The target is a cyclophilin-like domain-containing protein from Alphaproteobacteria.

Target sequence: MAQDRILISSEWGNVTAELADNAAVDALVRMLPITIGMRDHLRQEKTGNLPEALPEAPRQRDFSAGTLGLWGSDDFVIYYRSGRVPQPGIVILGTVTGDDSIFDCPGSIAVQLQRVR

Starting nanobody, numbered sequentially along the chain: QVQLQESGGGLVQAGGSLRLSCAASGYTVSDNANGWYRQAPGKEREFVAAIIFDGSTTYADSVKGRFTISRDNAKNTVYLQMNSLKPEDTAVYYCAALVYRGTGPKFYWGQGTQVTVSS

Here is the predicted structure of the unmutated complex.
């Protein structure tokens, strides 16, 4: 399977991410481009809801800064701190390949997700 | 039903200390993430401190070294110990919870407790 990449664009800056290879990612790619509003949770992550639920894929509990995760079926998360979550864990959607620290700040931000040509 | 009840606010002299409590019901504090935010008159609500699932803590720069977040799992309660208080700490303090549900995390607020620091 070829690994897809996306651009995450915002008024704070842009980053590229390499996507994982699973059914949830396949469904995510089919809905791009999208714009989602993201909010800050406890200075750990930015999170926003996808327009549609993604199918199930394997979950894990540990993540690193720069992880793109999925909580439940439609909560898209950009983690800018490493950590661990309780069961059932998150689906790993991908990993930021640049500077994820642009999201390490308070406040809400609209982001656009689009495929990289 | 998730409920968060703050207590322990009040009036205190600058340099003093105060301990806020947040009694939680409808979820287990030690299995989730909890935090404190505050809102001064005419300002946006701002992050103060968080304690997450594994016990790790994060603090706003303006309170680091003076405030300590903790939890008591037996009482299902989250605390904010505030030392070396300054007039600029005057605000309504809100307990917050990020509760992991089967369909995803949900964020909850308490009703708030007033802290007033006189100079």
């Amino acid at each position: 399977m070829a690994q897809d990449r996306i651009l995450i664009s915002s008024e704070w800056g842009n980053v590229t991410a390499e996507l994982a290879d699973n059914a949830a990612v396949d469904a995510l790619v089919r809905m791009l481009p999208i714009t989602i509003g993201m909010r800050d949770h406890l200075r750990q992550e930015k999170t926003g809801n996808l327009p549609e639920a993604l199918p199930e894929a394997p979950r894990q509990r540990d993540f690193s800064a720069g992880t793109l995760g999925l909580w439940g079926s439609d909560d898209f998360v950009i983690y800018y701190r490493s950590g661990r979550v309780p069961q059932p864990g998150i689906v790993i959607l991908g990993t930021v390949t640049g500077d994820d620290s642009i999201f390490d700040c308070p406040g809400s931000i609209a982001v656009q997700l689009q495929r990289v040509r | 039903q998730v409920q968060l009840q703050e207590s322990g606010g009040g009036l205190v002299q600058a340099g003093g200390s105060l301990r806020l409590s947040c009694a939680a019901s409808g979820y287990t504090v030690s299995d989730n993430a909890n935090g404190w935010y505050r809102q001064a008159p005419g300002k946006e609500r701002e992050f103060v401190a968080a304690i997450i699932f594994d016990g790790s803590t994060t603090y706003a720069d303006s309170v680091k070294g003076r405030f300590t977040i903790s939890r008591d799992n037996a009482k299902n309660t989250v605390y904010l110990q505030m030392n070396s208080l300054k007039p600029e700490d005057t605000a309504v303090y809100y307990c917050a919870a990020l509760v992991y549900r089967g369909t995803g995390p949900k964020f909850y607020w308490g009703q708030g407790t007033q802290v007033t620091v006189s100079s």

All structures and binding outcomes here are computed predictions, not measurements.

What does I52L/F53K do to the nanobody's CDR2, where I52 grazes target Q44 and F53 rests against target R61, R84 and P86?

This mutant is expected to be a much weaker binder than the starting design, which remains the template, the best design so far. No reliable bound structure emerges. A lysine near two target arginines may be repelled, but the effects of the two mutations cannot be separated.

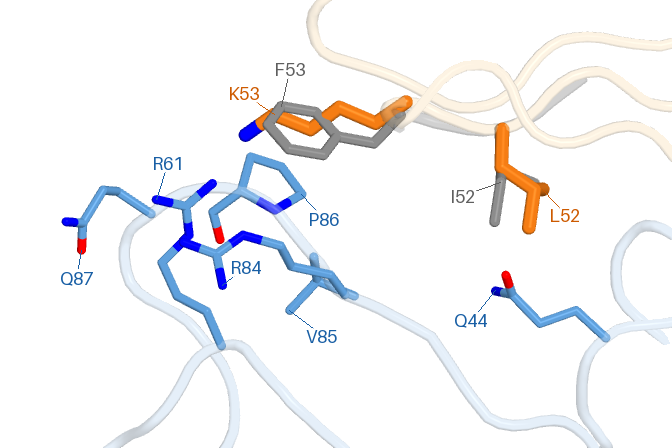
I52L/F53K is overlaid on the starting pose, with old side chains gray, new ones orange and target residues, including Q44, R61, R84 and P86, blue. In every panel, a dashed line is a polar contact in that particular model; only those that persist from model to model count as bonds in the text.

What happens with G35Y, at a CDR1 glycine that lies just within reach of target L42?

A far weaker binder is expected, and its position on the target is uncertain. Glycine has no side chain, so it probably leaves room for target L42 that a tyrosine ring would take away.

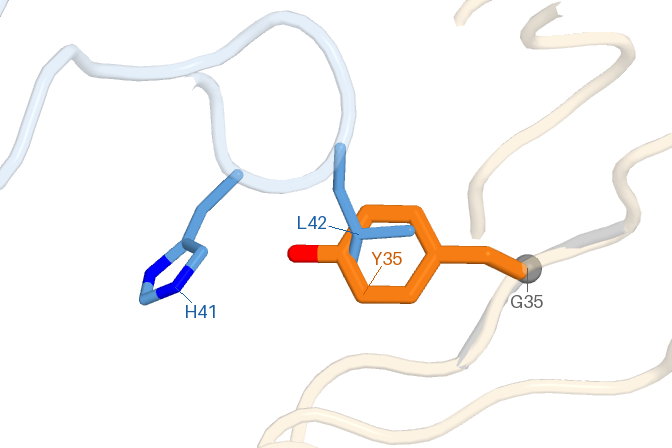
G35Y is overlaid on the starting pose beside target H41 and L42.

How does the nanobody fare with L98H, which replaces a CDR3 leucine lying against target H41?

It is expected to be a weaker binder than the template. The complex is too uncertain for new contacts to be read, though a polar, rigid histidine may fit this spot less well than a hydrophobic leucine.

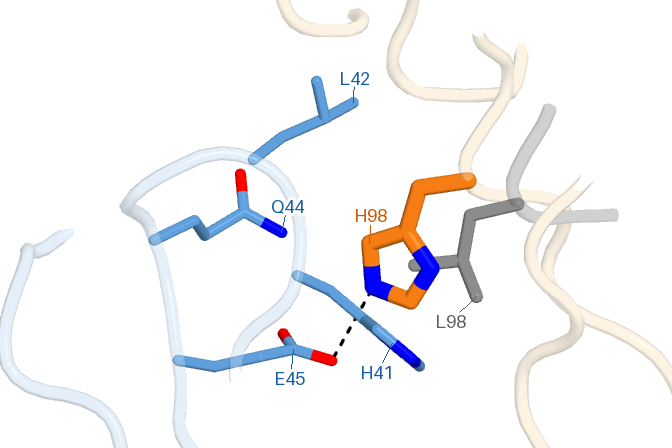
L98H is shown with target H41, L42, Q44 and E45.

What comes of A33S, which adds a hydroxyl to a CDR1 alanine that brushes target L42?

The mutant is expected to be a much stronger binder, and it becomes the template. S33 itself still only brushes L42. Elsewhere, binder I52 settles against target Q44 and binder L98 against target L42, while binder Y100 loses target V85. The serine may subtly shift how the loops sit, but its own contacts do not explain so large a gain.

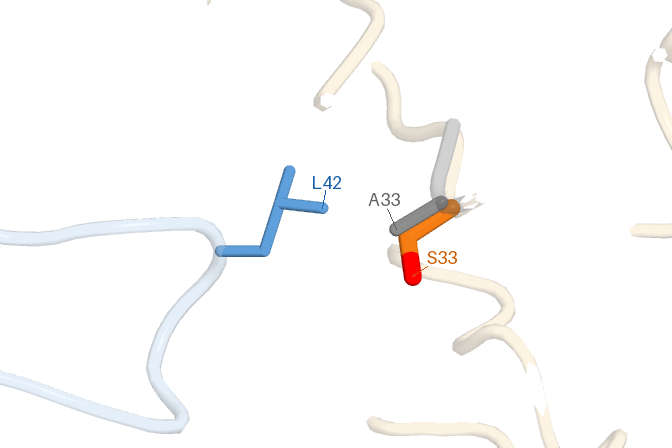
A33S is shown next to target L42.

What is the effect of Y100M/G102W in CDR3, where Y100 lies on target W71 and P86, and G102 skims target G72 and P88?

The pair is expected to make a much weaker binder than the A33S template. M100 keeps both of the tyrosine's partners, W102 leans on target P88, and binder P105 gains contact with target D75, so the contacts offer no clear cause. Losing an aromatic ring or replacing a flexible glycine with a bulky residue could each be responsible.

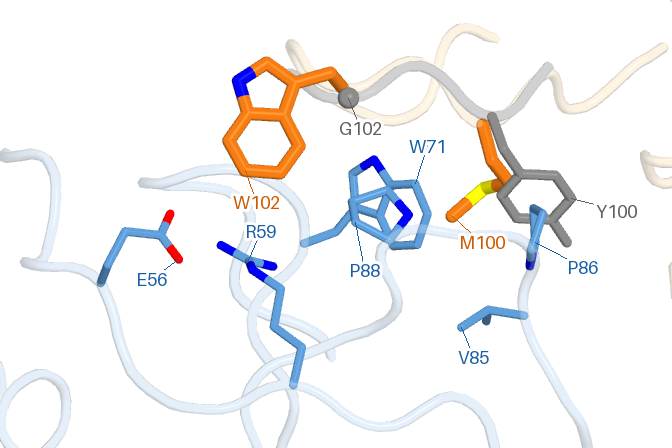
Y100M/G102W appears among target residues including W71, V85, P86 and P88.

What about F107W, which enlarges a CDR3 ring that sits against target H41 and L42?

The expectation is a far weaker binder. Yet W107 retains both contacts and adds a hydrogen bond to H41, and binder Y100 regains target V85. The larger ring may be awkward to accommodate, although the contacts do not show this. An extra hydrogen bond is no guarantee of a better design.

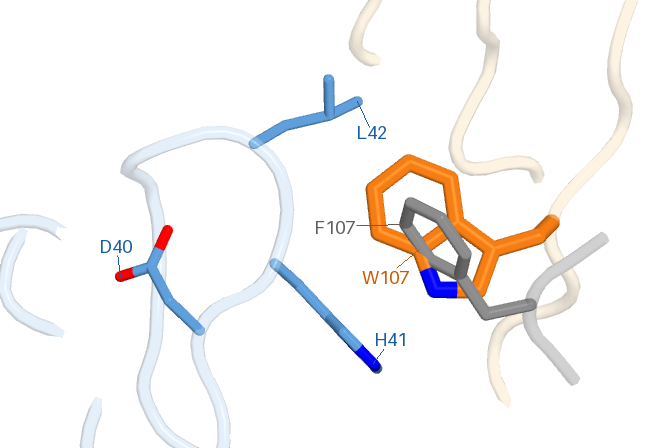
F107W is shown with target D40, H41 and L42.

How does F53L play out, given that this CDR2 phenylalanine covers target R84, V85 and P86 in the template?

It is expected to give a much weaker binder. Of those three partners, L53 reaches only V85. Binder L98 also slips off target L42, while binder Y100 picks up V85. Leucine is hydrophobic too, but it probably lacks the broad, flat face needed to lie against both an arginine and a proline.

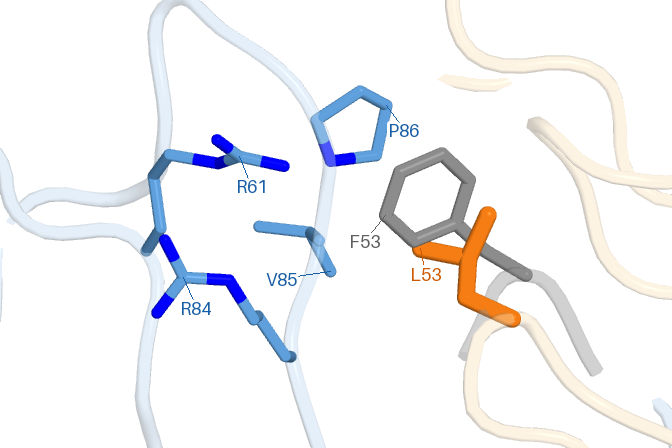
F53L is shown facing target R61, R84, V85 and P86.

And F53W, which puts a larger ring at the same contact with target R84, V85 and P86?

Here too, a much weaker binder is expected. W53 keeps R84 and V85 and hydrogen-bonds to the R84 backbone, but loses P86. Again binder L98 leaves target L42 and binder Y100 gains V85. Since both leucine and tryptophan give up P86, phenylalanine may have just the shape to span this patch.

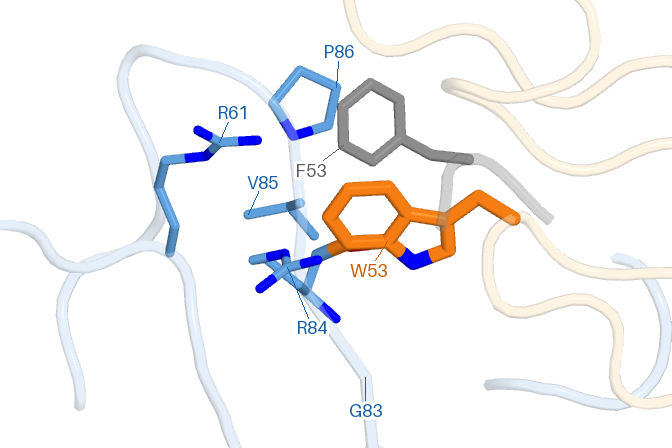
F53W is shown with target R61, G83, R84, V85 and P86.

What follows from S33W, at the CDR1 serine that lightly touches target L42?

This mutant is expected to be a far weaker binder than the template, and it cannot be placed on the target with any certainty. Alanine and serine both allow a defined complex, which suggests that the position has room only for a small side chain.

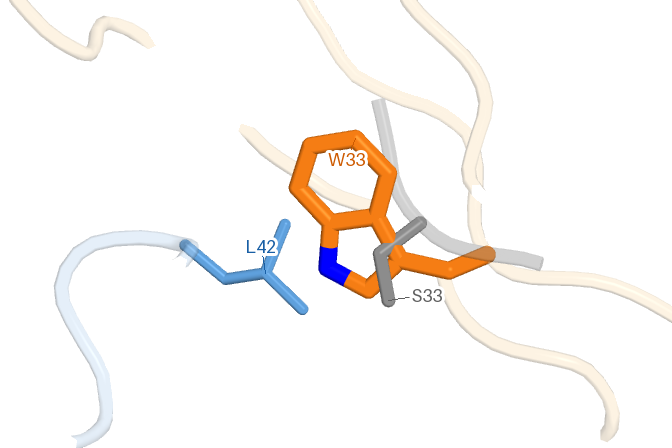
S33W is shown beside target L42.

What does T103H do, at a CDR3 threonine in marginal contact with target G72 and D75?

A weaker binder is expected. H103 makes the same marginal contacts, while binder Y100 gains target V85 and binder L98 loses target L42. Nothing at position 103 itself explains the decline, which may reflect a small shift of the loop.

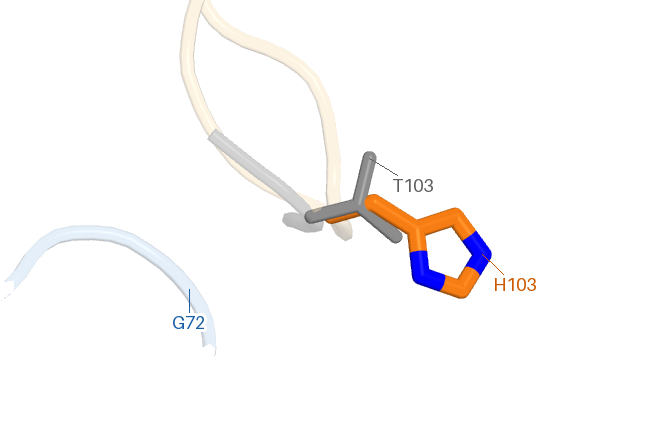
T103H is shown near target G72.

How does I52Y compare with the template, whose CDR2 isoleucine nestles against target L42 and Q44?

It is expected to be a stronger binder, so the template now carries A33S/I52Y. Y52 keeps both contacts and adds a hydrogen bond to the backbone of target L42. Binder Y100 and P105 gain target V85 and D75 respectively, while binder A50 loses L42. Tyrosine probably suits this partly polar site because its ring preserves the packing while its hydroxyl can reach the backbone.

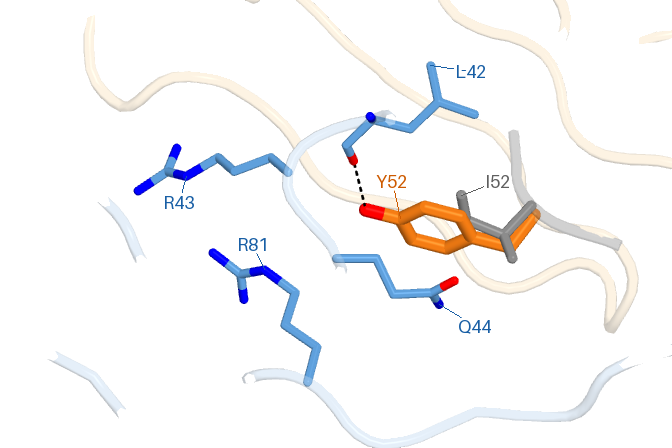
I52Y is shown with target L42, R43, Q44 and R81.

What happens with G104S, where the CDR3 glycine passes lightly over target W71 and D75?

The mutant is expected to bind about as well as the template and is not carried forward. S104 faintly touches target N49, W71, D74 and D75, and the backbone of binder R101 loses its hydrogen bond to W71. There seems to be room for a small side chain, but little for it to grip.

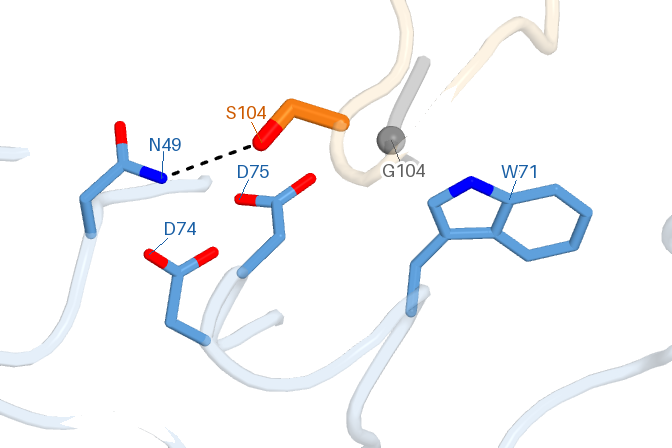
G104S is shown among target N49, W71, D74 and D75.

And G104A, which adds only a methyl group to that glycine beside target W71 and D75?

Neither a stronger nor a weaker binder is expected, and the template keeps its glycine. A104 rests on D75, binder A50 regains target L42, and binder T103 forms a backbone-to-backbone hydrogen bond with target G72. In exchange, binder R101 loses its bond to W71 and binder P105 its contact with D75. The gains and losses may simply cancel.

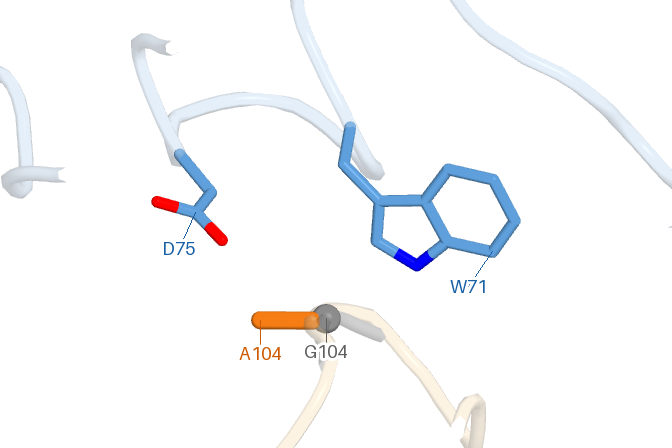
G104A is shown with target W71 and D75.

What comes of T58N/P105K, when T58 in CDR2 only grazes target R43 and R81, and P105 in CDR3 sits against target H41, W71 and D75?

Together they are expected to make a stronger binder, and both join the template. K105 forms a salt bridge with target E45 and lies along target T47, W71 and D75. N58 meets target R81, which also gains a contact with binder Y52 and a hydrogen bond to the backbone of binder T57. Binder A50 returns to target L42. A positive charge plausibly suits the acidic patch around E45 and D75, but the closer fit around R81 could matter too, and neither mutation can be credited alone.

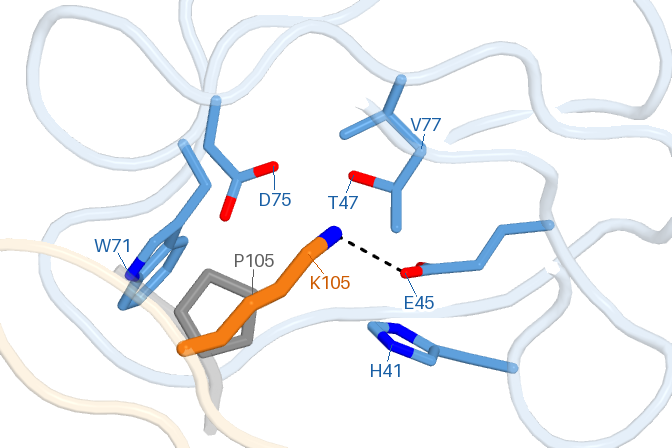
The P105K mutation is shown with target H41, E45, T47, W71, D75 and V77.

What is the effect of Y52W, at a CDR2 tyrosine that contacts target L42, Q44 and R81 and hydrogen-bonds to the backbones of target L42 and R43?

Expected binding is about the same, so tyrosine stays. W52 keeps the three contacts and the bond to L42, but not the bond to R43. Binder T57 and N58 let go of R81 and binder D54 leaves target R84, while CDR3 gains contacts with target E45, R59 and G72. Either large aromatic residue seems to serve, perhaps because both can pack here and donate a hydrogen bond to L42.

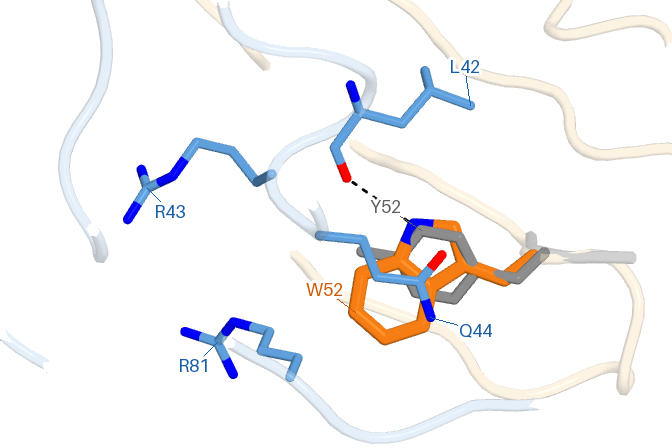
Y52W is shown beside target L42, R43, Q44 and R81.

How does K105R fare, replacing the CDR3 lysine that pairs with target E45 and lies along target T47, W71 and D75?

This mutant is expected to be a comparable binder, and the template is unchanged. R105 forms salt bridges with both E45 and D75, hydrogen-bonds to T47 and still touches W71. Binder D54 and T103 gain hydrogen bonds to the target, but the backbones of binder R101 and G104 lose theirs to W71. The positive charge may matter more than which side chain carries it.

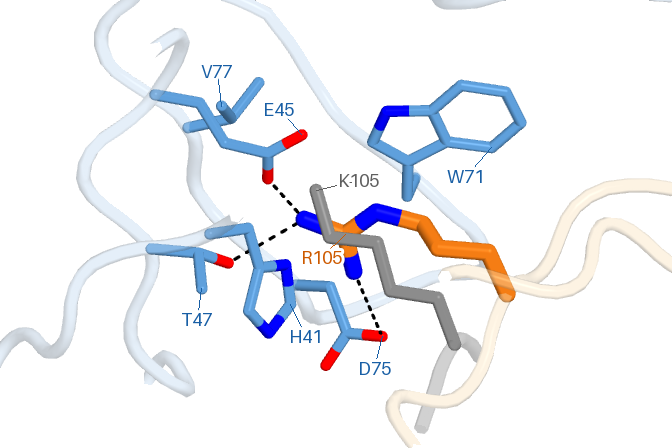
K105R is shown with target residues including E45, T47, W71 and D75.

What does Y100T do, taking away a CDR3 ring that spans target W71, V85 and P86?

Little change in binding is expected, and the template retains Y100. T100 still reaches W71 and P86, though not V85. Among other shifts, binder N58 and T103 gain hydrogen bonds to the backbones of target R43 and G72, while binder R101 and G104 lose theirs to W71. The ring appears dispensable here. That casts some suspicion on G102W in Y100M/G102W, although that mutant had a different template and a different residue at position 100.

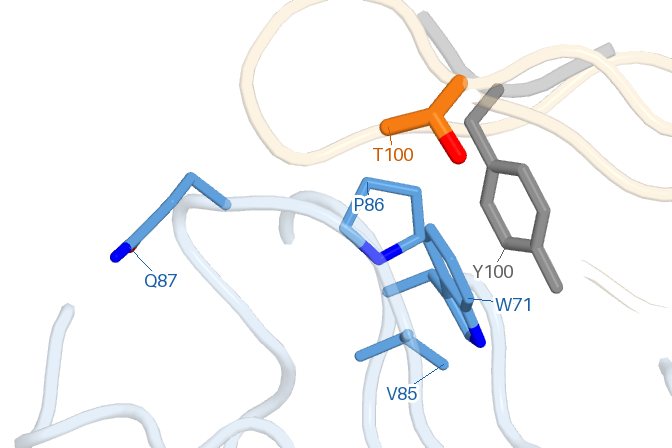
Y100T is shown with target W71, V85, P86 and Q87.

What about D31S, which removes a negative charge from a CDR1 position that scarcely reaches target P86?

The mutant is expected to be roughly the template's equal and is not kept. S31 stays in faint contact with P86. Elsewhere some contacts are traded, with binder T103 and K105 gaining and binder D54, R101 and G104 losing. Position 31 probably lies too near the rim of the interface for this change to count.

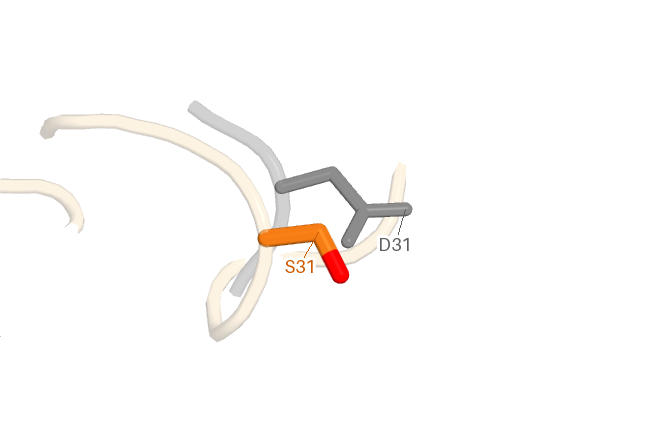
D31S is shown with no target residue close enough to be drawn.

What happens with G35D, which gives an acidic side chain to the CDR1 glycine just touching target L42?

A much weaker binder is expected, so the template stands. D35 presses against L42, as binder S33 and L98 now do, and binder K105 gains a salt bridge with target D75. However, the nanobody's framework residues Y37 and F47 both lose L42, and the hydrogen bond from Y37 to its backbone disappears. Taken with G35Y, this suggests that a side chain here intrudes on the space L42 occupies. Burying a charge beside a leucine may add to the cost.

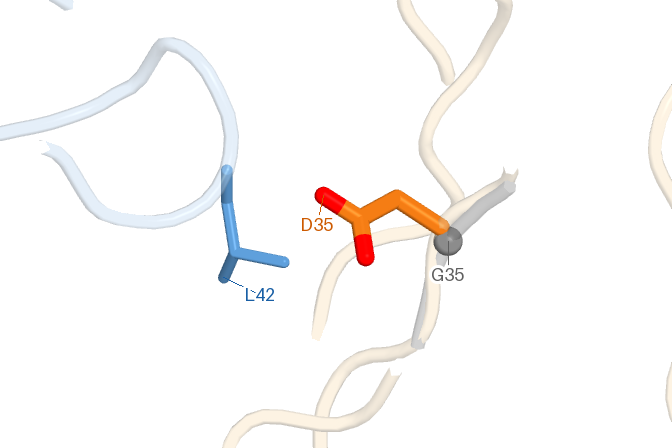
G35D is shown next to target L42.

The best design overall is A33S/I52Y/T58N/P105K. It is expected to be a much stronger binder than the starting nanobody, and its interface is predicted with confidence.

Its sequence is: QVQLQESGGGLVQAGGSLRLSCAASGYTVSDNSNGWYRQAPGKEREFVAAIYFDGSTNYADSVKGRFTISRDNAKNTVYLQMNSLKPEDTAVYYCAALVYRGTGKKFYWGQGTQVTVSS

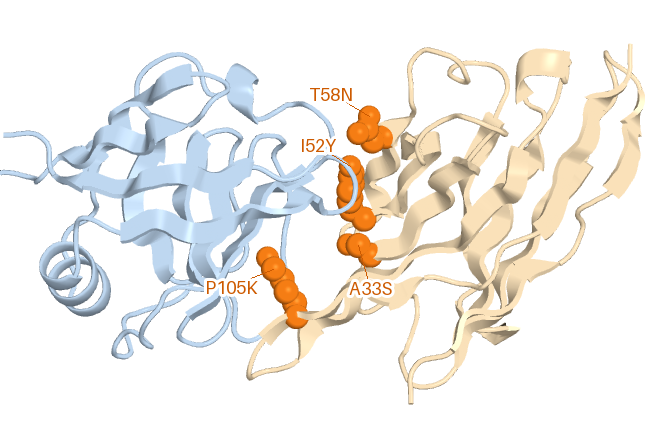
The whole final complex is shown with the target pale blue, the binder pale orange and the side chains that differ from the start as orange spheres.

So what does this target want from a binder?

The predictions favor a binder that surrounds target L42 and its neighbor H41 without crowding them. Binder Y37, F47, A50, Y52 and F107 enclose L42, with both tyrosines hydrogen-bonding to its backbone, while binder L98 and F107 cover H41. Nearby binder positions do best when small, with glycine at 35 and serine at 33. Position 52 favors an aromatic residue that can donate a hydrogen bond, either tyrosine or tryptophan.

Beyond that core, they favor phenylalanine at binder position 53, lying across target R61, R84, V85 and P86. Lysine or arginine at binder position 105, facing target E45 and D75, does well in combination with asparagine at binder position 58 beside target R81. The binder has some freedom at position 31, which accepts serine, at 100, which accepts threonine, and at 104, which accepts alanine or serine.

The changes to avoid in the binder, by these predictions, are bulk at 33, bulk or negative charge at 35, histidine at 98 or 103, leucine or tryptophan at 53, tryptophan at 107, and the pairs I52L/F53K and Y100M/G102W. Several of these add a contact or a hydrogen bond and are still expected to weaken binding, so a side chain that fits its space appears to count for more than one that simply touches more of the target.